# Sequence changes in a minibinder against a Bacillota acetyltransferase

Target acetyltransferase: MQHKGTQILETERLILRPFQATDVEPVFQNWTSDEKVTTYLTWPTHQTLQDTEDYVQFCLQSYSQEKTYRWVIELKENQQPIGDISVVSLDERVQAAELGWVLGSKWWGQGYMPEALEAVTHFLLEEVGCLRITAVHDSENRPSGRVMEKVGMTYEGTLRQAARNNRGFVDIAVYSLLHSDRKSR

Starting minibinder, 71 residues: MKKRKGAIQFHMGASVEDSVEYLKRNGFDLEPEKIDDDTYEAVYETEEIKYTFYIDRNDDGSWVLFLKRLR

Predicted complex (target, then binder):
Amino acid sequence: MQHKGTQILETERLILRPFQATDVEPVFQNWTSDEKVTTYLTWPTHQTLQDTEDYVQFCLQSYSQEKTYRWVIELKENQQPIGDISVVSLDERVQAAELGWVLGSKWWGQGYMPEALEAVTHFLLEEVGCLRITAVHDSENRPSGRVMEKVGMTYEGTLRQAARNNRGFVDIAVYSLLHSDRKSR
Amino acid sequence: MKKRKGAIQFHMGASVEDSVEYLKRNGFDLEPEKIDDDTYEAVYETEEIKYTFYIDRNDDGSWVLFLKRLR
């Protein structure tokens, strides 16, 4: 793998960019304070702006590393941050990256996350040199599974009680995308 | 659910190693110090900033990563 860090990516409707200090308020308003968003996630709903400020400051420190891949998803039409997507695990032994993401509930159902994922997976597979991308979801989080299917990921199985999130210990559905899957045409 | 006054929860996982990996992928390659059977602590310090992380065991056997609030 040739790590490149969090490069700015552009799609039809979206700019994917690093977090910046001015994101605290819109990030809090648009997703970190929303319990509908955090139900299946591994961190609790933020209760105050200070919670989000501490998180954003933590993210800003991580960008000094070329192995950091952490994007804010910004909507072009109004420059609103609407979610984030990141590499949550790297396994360099097999040149693999695991993705995680979140989208504010106002923007669900409009194809934004599949659009962002297509850009991120292309970048990781073609420019960083990943051979395998994975994503997992709480098995009860069926909308997340549909997103993974829309971007052409393959279901690999469900691991029983394999994670701990805001619901407790949960089953995890595992999906993958291989570099070789893209060459099937 | 474990709580810690003056800190924010960043991550929950099944093991201490999950928290160590979370820190590493975020640029903090740290070896936490075991304080007791239910608590690990790690410090990242430069001339400009000090982060203190706590890794605490929940009653259900899972582990929670906290960042000490900067103020």

The site centered on a target helix bearing the aromatic Tyr55 and Phe58, the acidic Asp51 and Asp54, and Gln61. Around it lay target Arg70, Val88 and the loop segments Thr42–Pro44 and Ala162–Phe169. All structures and binding outcomes were computed, and none was measured. Each mutant was made from and compared with the baseline, the best design up to that point.

## 1. L67R

With L67R, predicted binding got far worse. Binder Leu67, on strand 5, had no steady target contact, yet the mutant could not be placed reliably on the target. The contacts did not explain this loss.

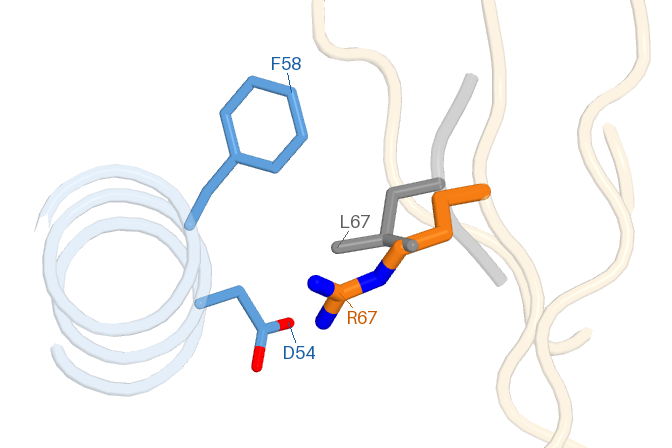
L67R with target Asp54 and Phe58, showing the old side chain in gray, the new one in orange and target residues in blue. Only one of the repeated predictions is pictured each time, with dashes for its possible hydrogen bonds; the text follows the consensus of the predictions, so the two can differ.

## 2. F10L+M12K+R25S

The predicted effect of F10L+M12K+R25S on binding was strongly unfavorable. Binder Phe10 had rested against target Tyr55 and Phe58, while binder Met12 and Arg25 had hydrogen-bonded to the target backbone at Thr42 and Val88, respectively. No dependable complex emerged, and no single change could be blamed.

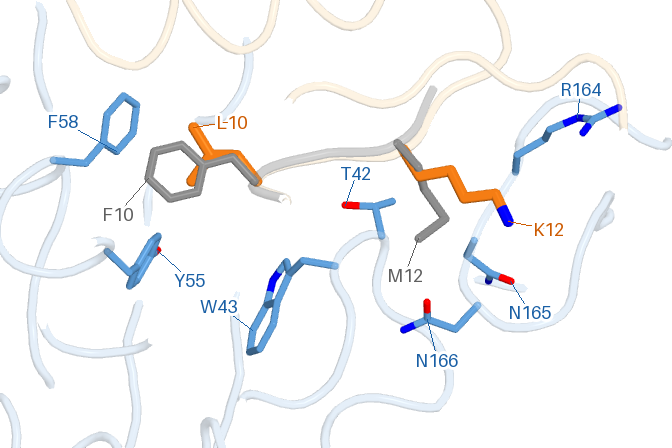
M12K and F10L with target Thr42, Tyr55, Phe58 and Arg164–Asn166.

## 3. I8R+N26Y+S62M

Given I8R+N26Y+S62M, affinity was expected to fall sharply. Binder Asn26, on the helix, had touched target Phe58 and hydrogen-bonded to Arg70. Binder Ile8 had met target Asp51, and binder Ser62 target Arg164 and Phe169. The larger replacements may have crowded the interface, but the mutant's position was too uncertain to tell.

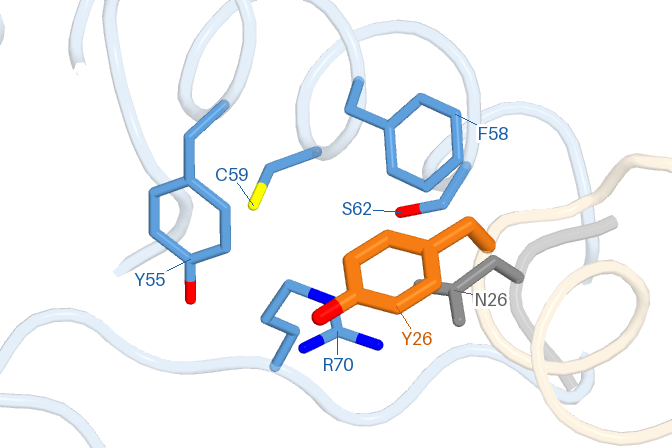
N26Y with target Phe58, Ser62 and Arg70.

## 4. Q9R+S62N+R71N

Q9R+S62N+R71N amounted to a large downgrade in predicted binding. Besides binder Ser62, it replaced Gln9, which had lain against target Pro44, and the terminal Arg71, which had grazed target Gln50. No reliable arrangement was found, and the three effects could not be separated.

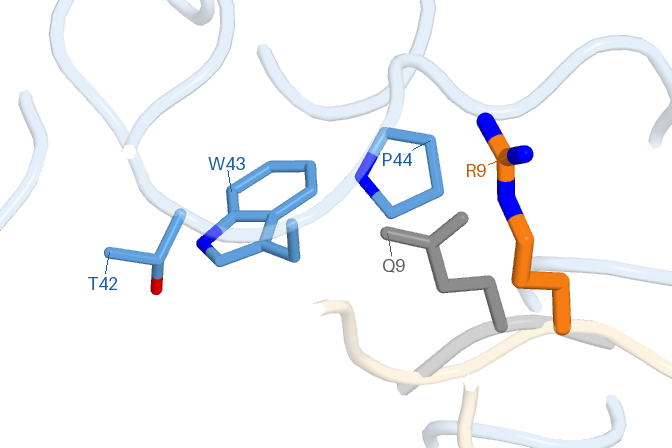
Q9R with target Thr42, Trp43 and Pro44.

## 5. F10L

Under F10L, the modeled interaction was strongly favored. On binder strand 1, leucine kept the contact with target Phe58 but not that with Tyr55. Binder Ile8, Gln9 and Phe28 gained contacts with target Tyr55, Trp43 and Gln61, respectively. A smaller but still substantial hydrophobic side chain may have let its neighbors settle closer. This mutant became the baseline.

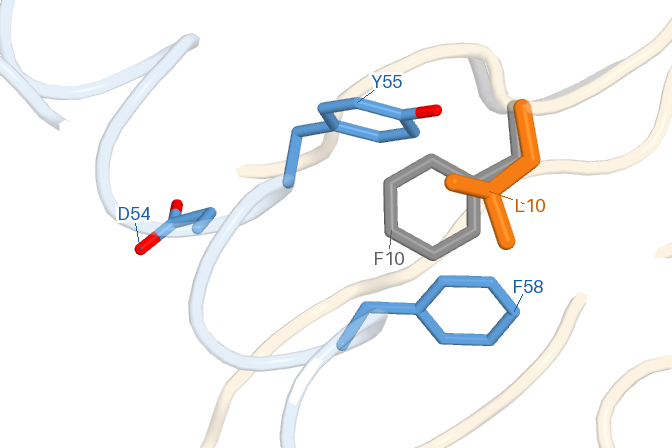
F10L with target Asp54, Tyr55 and Phe58.

## 6. T46N

When it came to T46N, predicted binding stayed about where it was. Binder Thr46, on strand 3, had no lasting target contact, whereas asparagine hydrogen-bonded to target Gln61, and binder Ile49 reached target Gln57. The new bond may only have repaid the cost of displacing water. The baseline was kept.

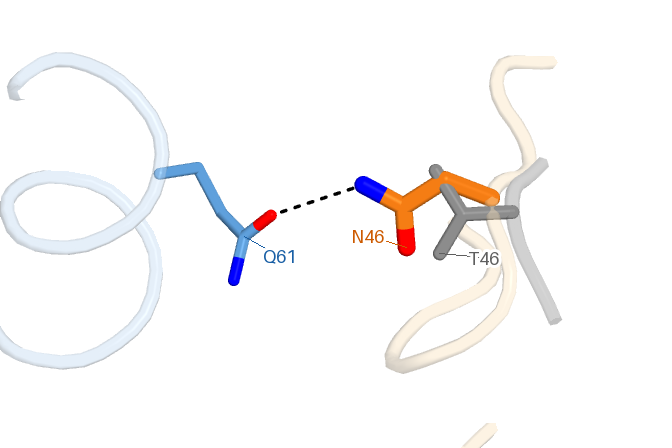
T46N with target Gln61.

## 7. I8P

For I8P, the computed effect on binding was highly unfavorable. Binder Ile8 had lain against target Asp51, Asp54 and Tyr55, and the mutant had no well-defined placement. Proline lacks an amide hydrogen and constrains the backbone, so it may have distorted strand 1.

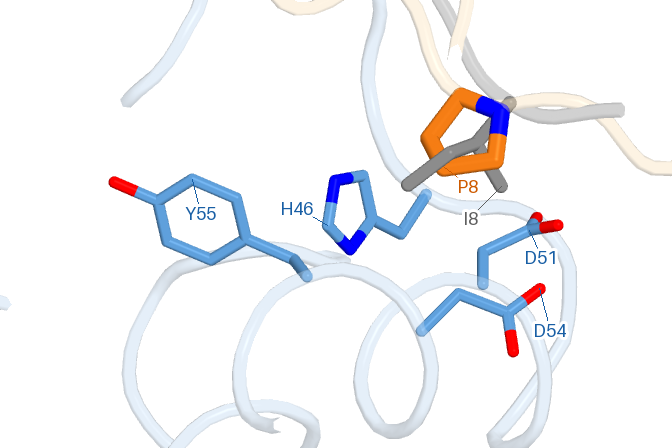
I8P with target Asp51, Asp54 and Tyr55.

## 8. I8T+N26F+Y51F

With I8T+N26F+Y51F, affinity was predicted to decrease. Binder Thr8 gained a hydrogen bond to target Asp54 but lost touch with Tyr55. Binder Phe26 and Phe51 still met target Phe58 but could not keep the hydrogen bonds to Arg70 and Gln57, respectively. New packing of binder Leu23 against target Phe58 apparently did not compensate, although no change was tested alone.

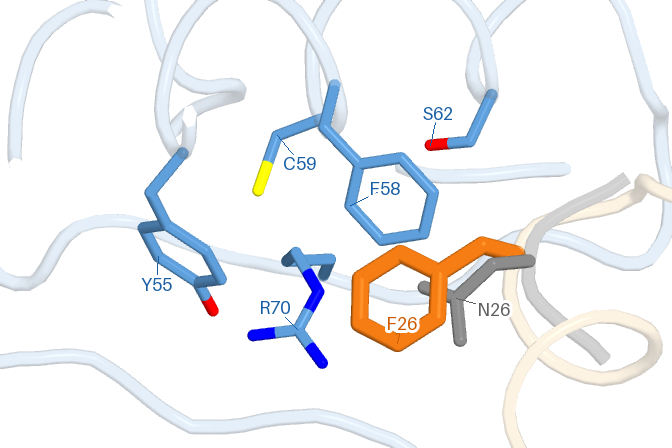
N26F with target Phe58, Ser62 and Arg70.

## 9. F28W

F28W was a downgrade to modeled binding. In this binder loop, tryptophan met target Phe58 and Gln61 just as phenylalanine had, but binder Tyr51 lost its contact with target Phe58. The larger ring may have displaced a neighbor without finding new partners.

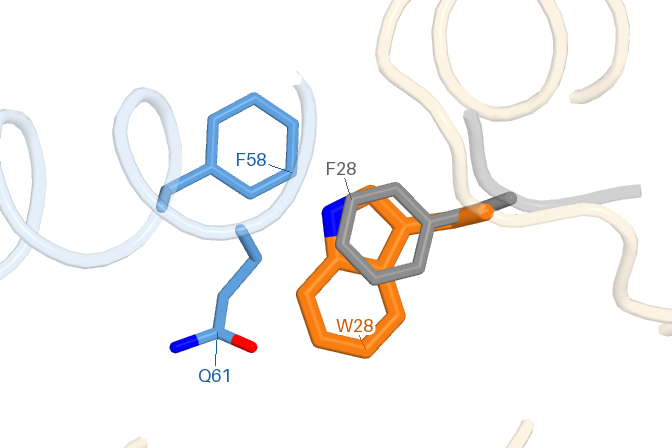
F28W with target Phe58 and Gln61.

## 10. R71M

Under R71M, the predicted interaction was heavily disfavored. Binder Arg71 had only brushed target Gln57, and methionine made no steady contact. Elsewhere, binder Arg69 gained a salt bridge to target Asp51, while binder Ile49, Tyr51 and Arg69 lost packing along the target helix. The effect seemed indirect, since the contacts at position 71 did not account for it.

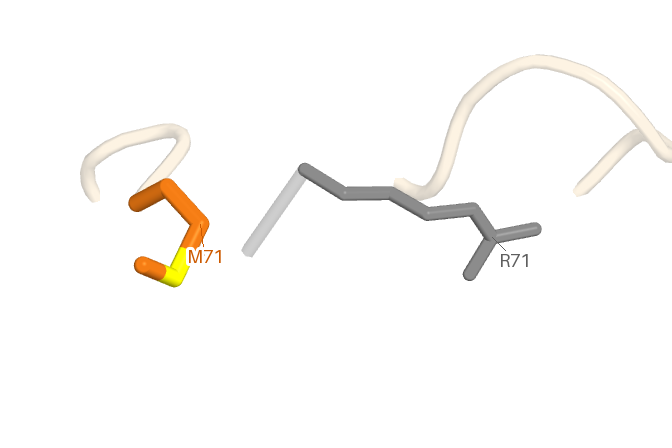
R71M, with the old binder laid onto the new pose and no target residue near enough to draw.

## 11. L10A+F28I+R71K

As for L10A+F28I+R71K, predicted binding became much worse. Binder Ala10 lost target Phe58 and only skimmed Thr42 and Trp43. Binder Ile28 kept target Phe58 but lost Gln61, and binder Lys71 had no steady partner. Thinner packing may have contributed, as may the approach of binder Arg25 to the like-charged target Arg70.

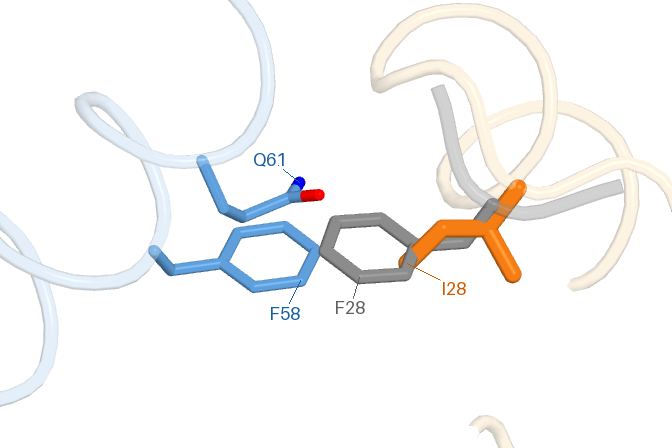
F28I with target Phe58 and Gln61.

## 12. L10K

The computed effect of L10K on binding was severely unfavorable. Binder Leu10 had pressed against target Phe58, whereas the lysine mutant gave no trustworthy complex. Burying a charge beside that ring was probably costly.

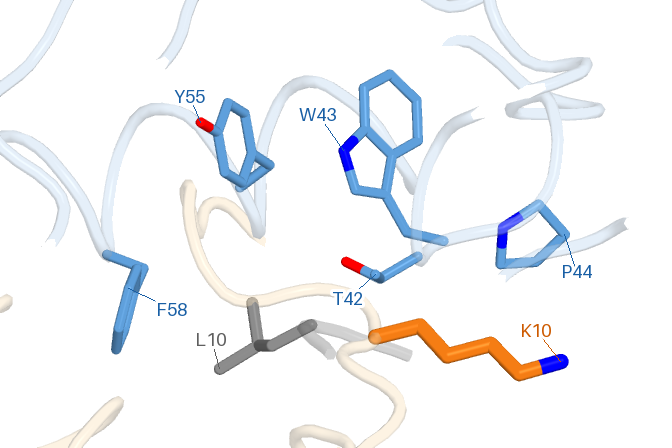
L10K laid onto the earlier design's pose, with target Thr42–Pro44, Tyr55 and Phe58.

## 13. T46N+I49V+Y51F

Given T46N+I49V+Y51F, affinity was expected to increase. Binder Asn46 and Glu48 gained hydrogen bonds to target Gln61. On strand 4, binder Val49 and Phe51 stayed against that glutamine, and Phe51 kept target Phe58 while giving up the hydrogen bond to Gln57. Because T46N alone had been neutral, the gain probably needed at least one strand 4 change. All three entered the baseline.

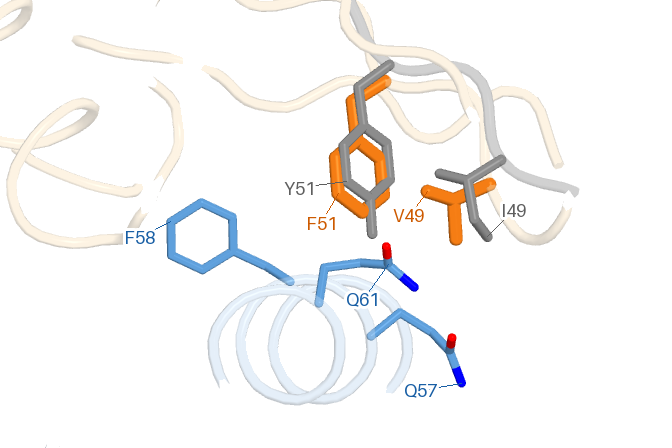
Y51F and I49V with target Gln57, Phe58 and Gln61.

## 14. A14L

A14L represented an upgrade to predicted binding. Binder Ala14, in a loop, had scarcely reached target Arg164 and Phe169. Leucine settled against target Ala163 and Phe169, and binder Asp60 also gained contact with that ring. The longer side chain probably covered a nonpolar patch, and the change was carried forward.

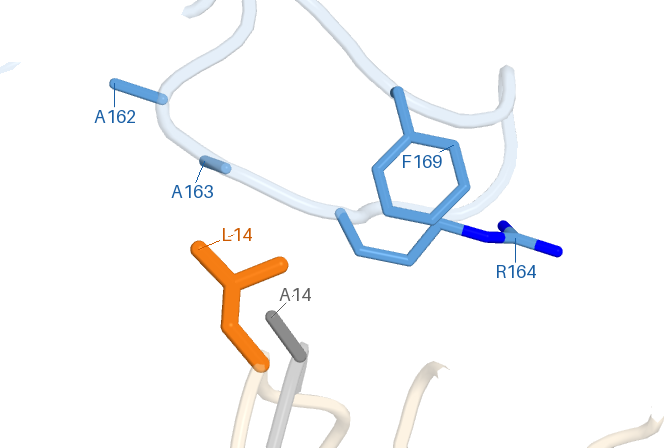
A14L with target Ala162, Ala163, Arg164 and Phe169.

## 15. L14Q

Under L14Q, the modeled interaction was disfavored. Where binder Leu14 had packed, glutamine made only glancing contacts with target Gln161–Ala163 and Phe169. Since the two side chains are similar in size, the patch appeared to reward hydrophobicity as well as reach.

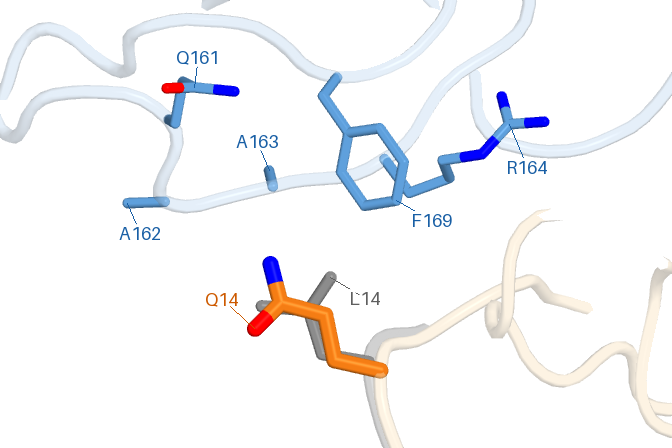
L14Q with target Gln161–Arg164 and Phe169.

## 16. H11F

With H11F, predicted binding remained about the same. Histidine and phenylalanine at this position on binder strand 1 each only grazed target Thr42, suggesting a peripheral role. The change was not retained.

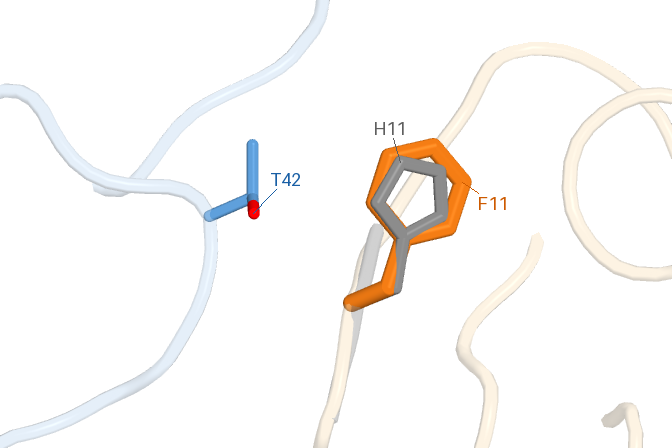
H11F with target Thr42.

## The final design and the target's preferences

The best design was mutant 14, which carried F10L+A14L+T46N+I49V+Y51F. It had a confidently modeled interface and ranked far above the start in predicted binding.

Final minibinder: MKKRKGAIQLHMGLSVEDSVEYLKRNGFDLEPEKIDDDTYEAVYENEEVKFTFYIDRNDDGSWVLFLKRLR

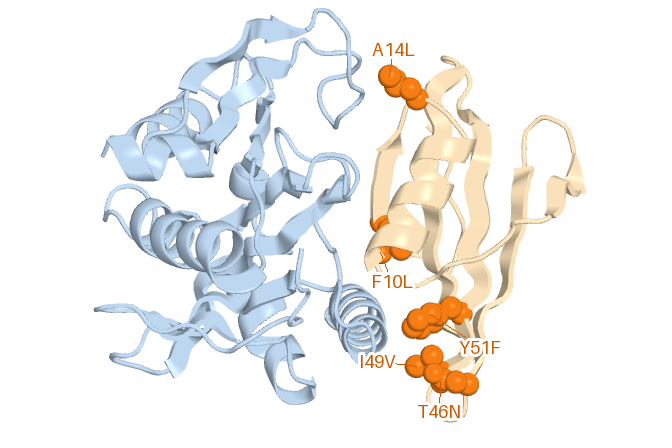
The final complex, with the target in pale blue, the binder in pale orange and side chains that differ from the start as orange spheres.

The predictions favored a hydrophobic cluster around target Phe58, built from binder Leu10, Tyr22, Phe28, Phe51, Phe53 and Leu67. Fit seemed to matter more than bulk, since leucine outperformed phenylalanine at position 10 and phenylalanine outperformed tryptophan at 28. A second patch, target Ala163 and Phe169, preferred leucine to alanine or glutamine at binder position 14. Around target Gln61, binder Asn46, Val49 and Phe51 were favored as a set.

The favored design also kept polar anchors whose individual worth was not tested. Binder Gln9 and Met12 hydrogen-bonded to target Thr42, binder Arg25 to target Val88, and binder Asn26 to target Arg70. Salt bridges joined binder Asp60 to target Arg164, and binder Arg69 to target Glu53 and Asp54. In the binder, the predictions argued most strongly against a positive charge at position 10 or 67, proline at 8, and methionine in place of the terminal Arg71.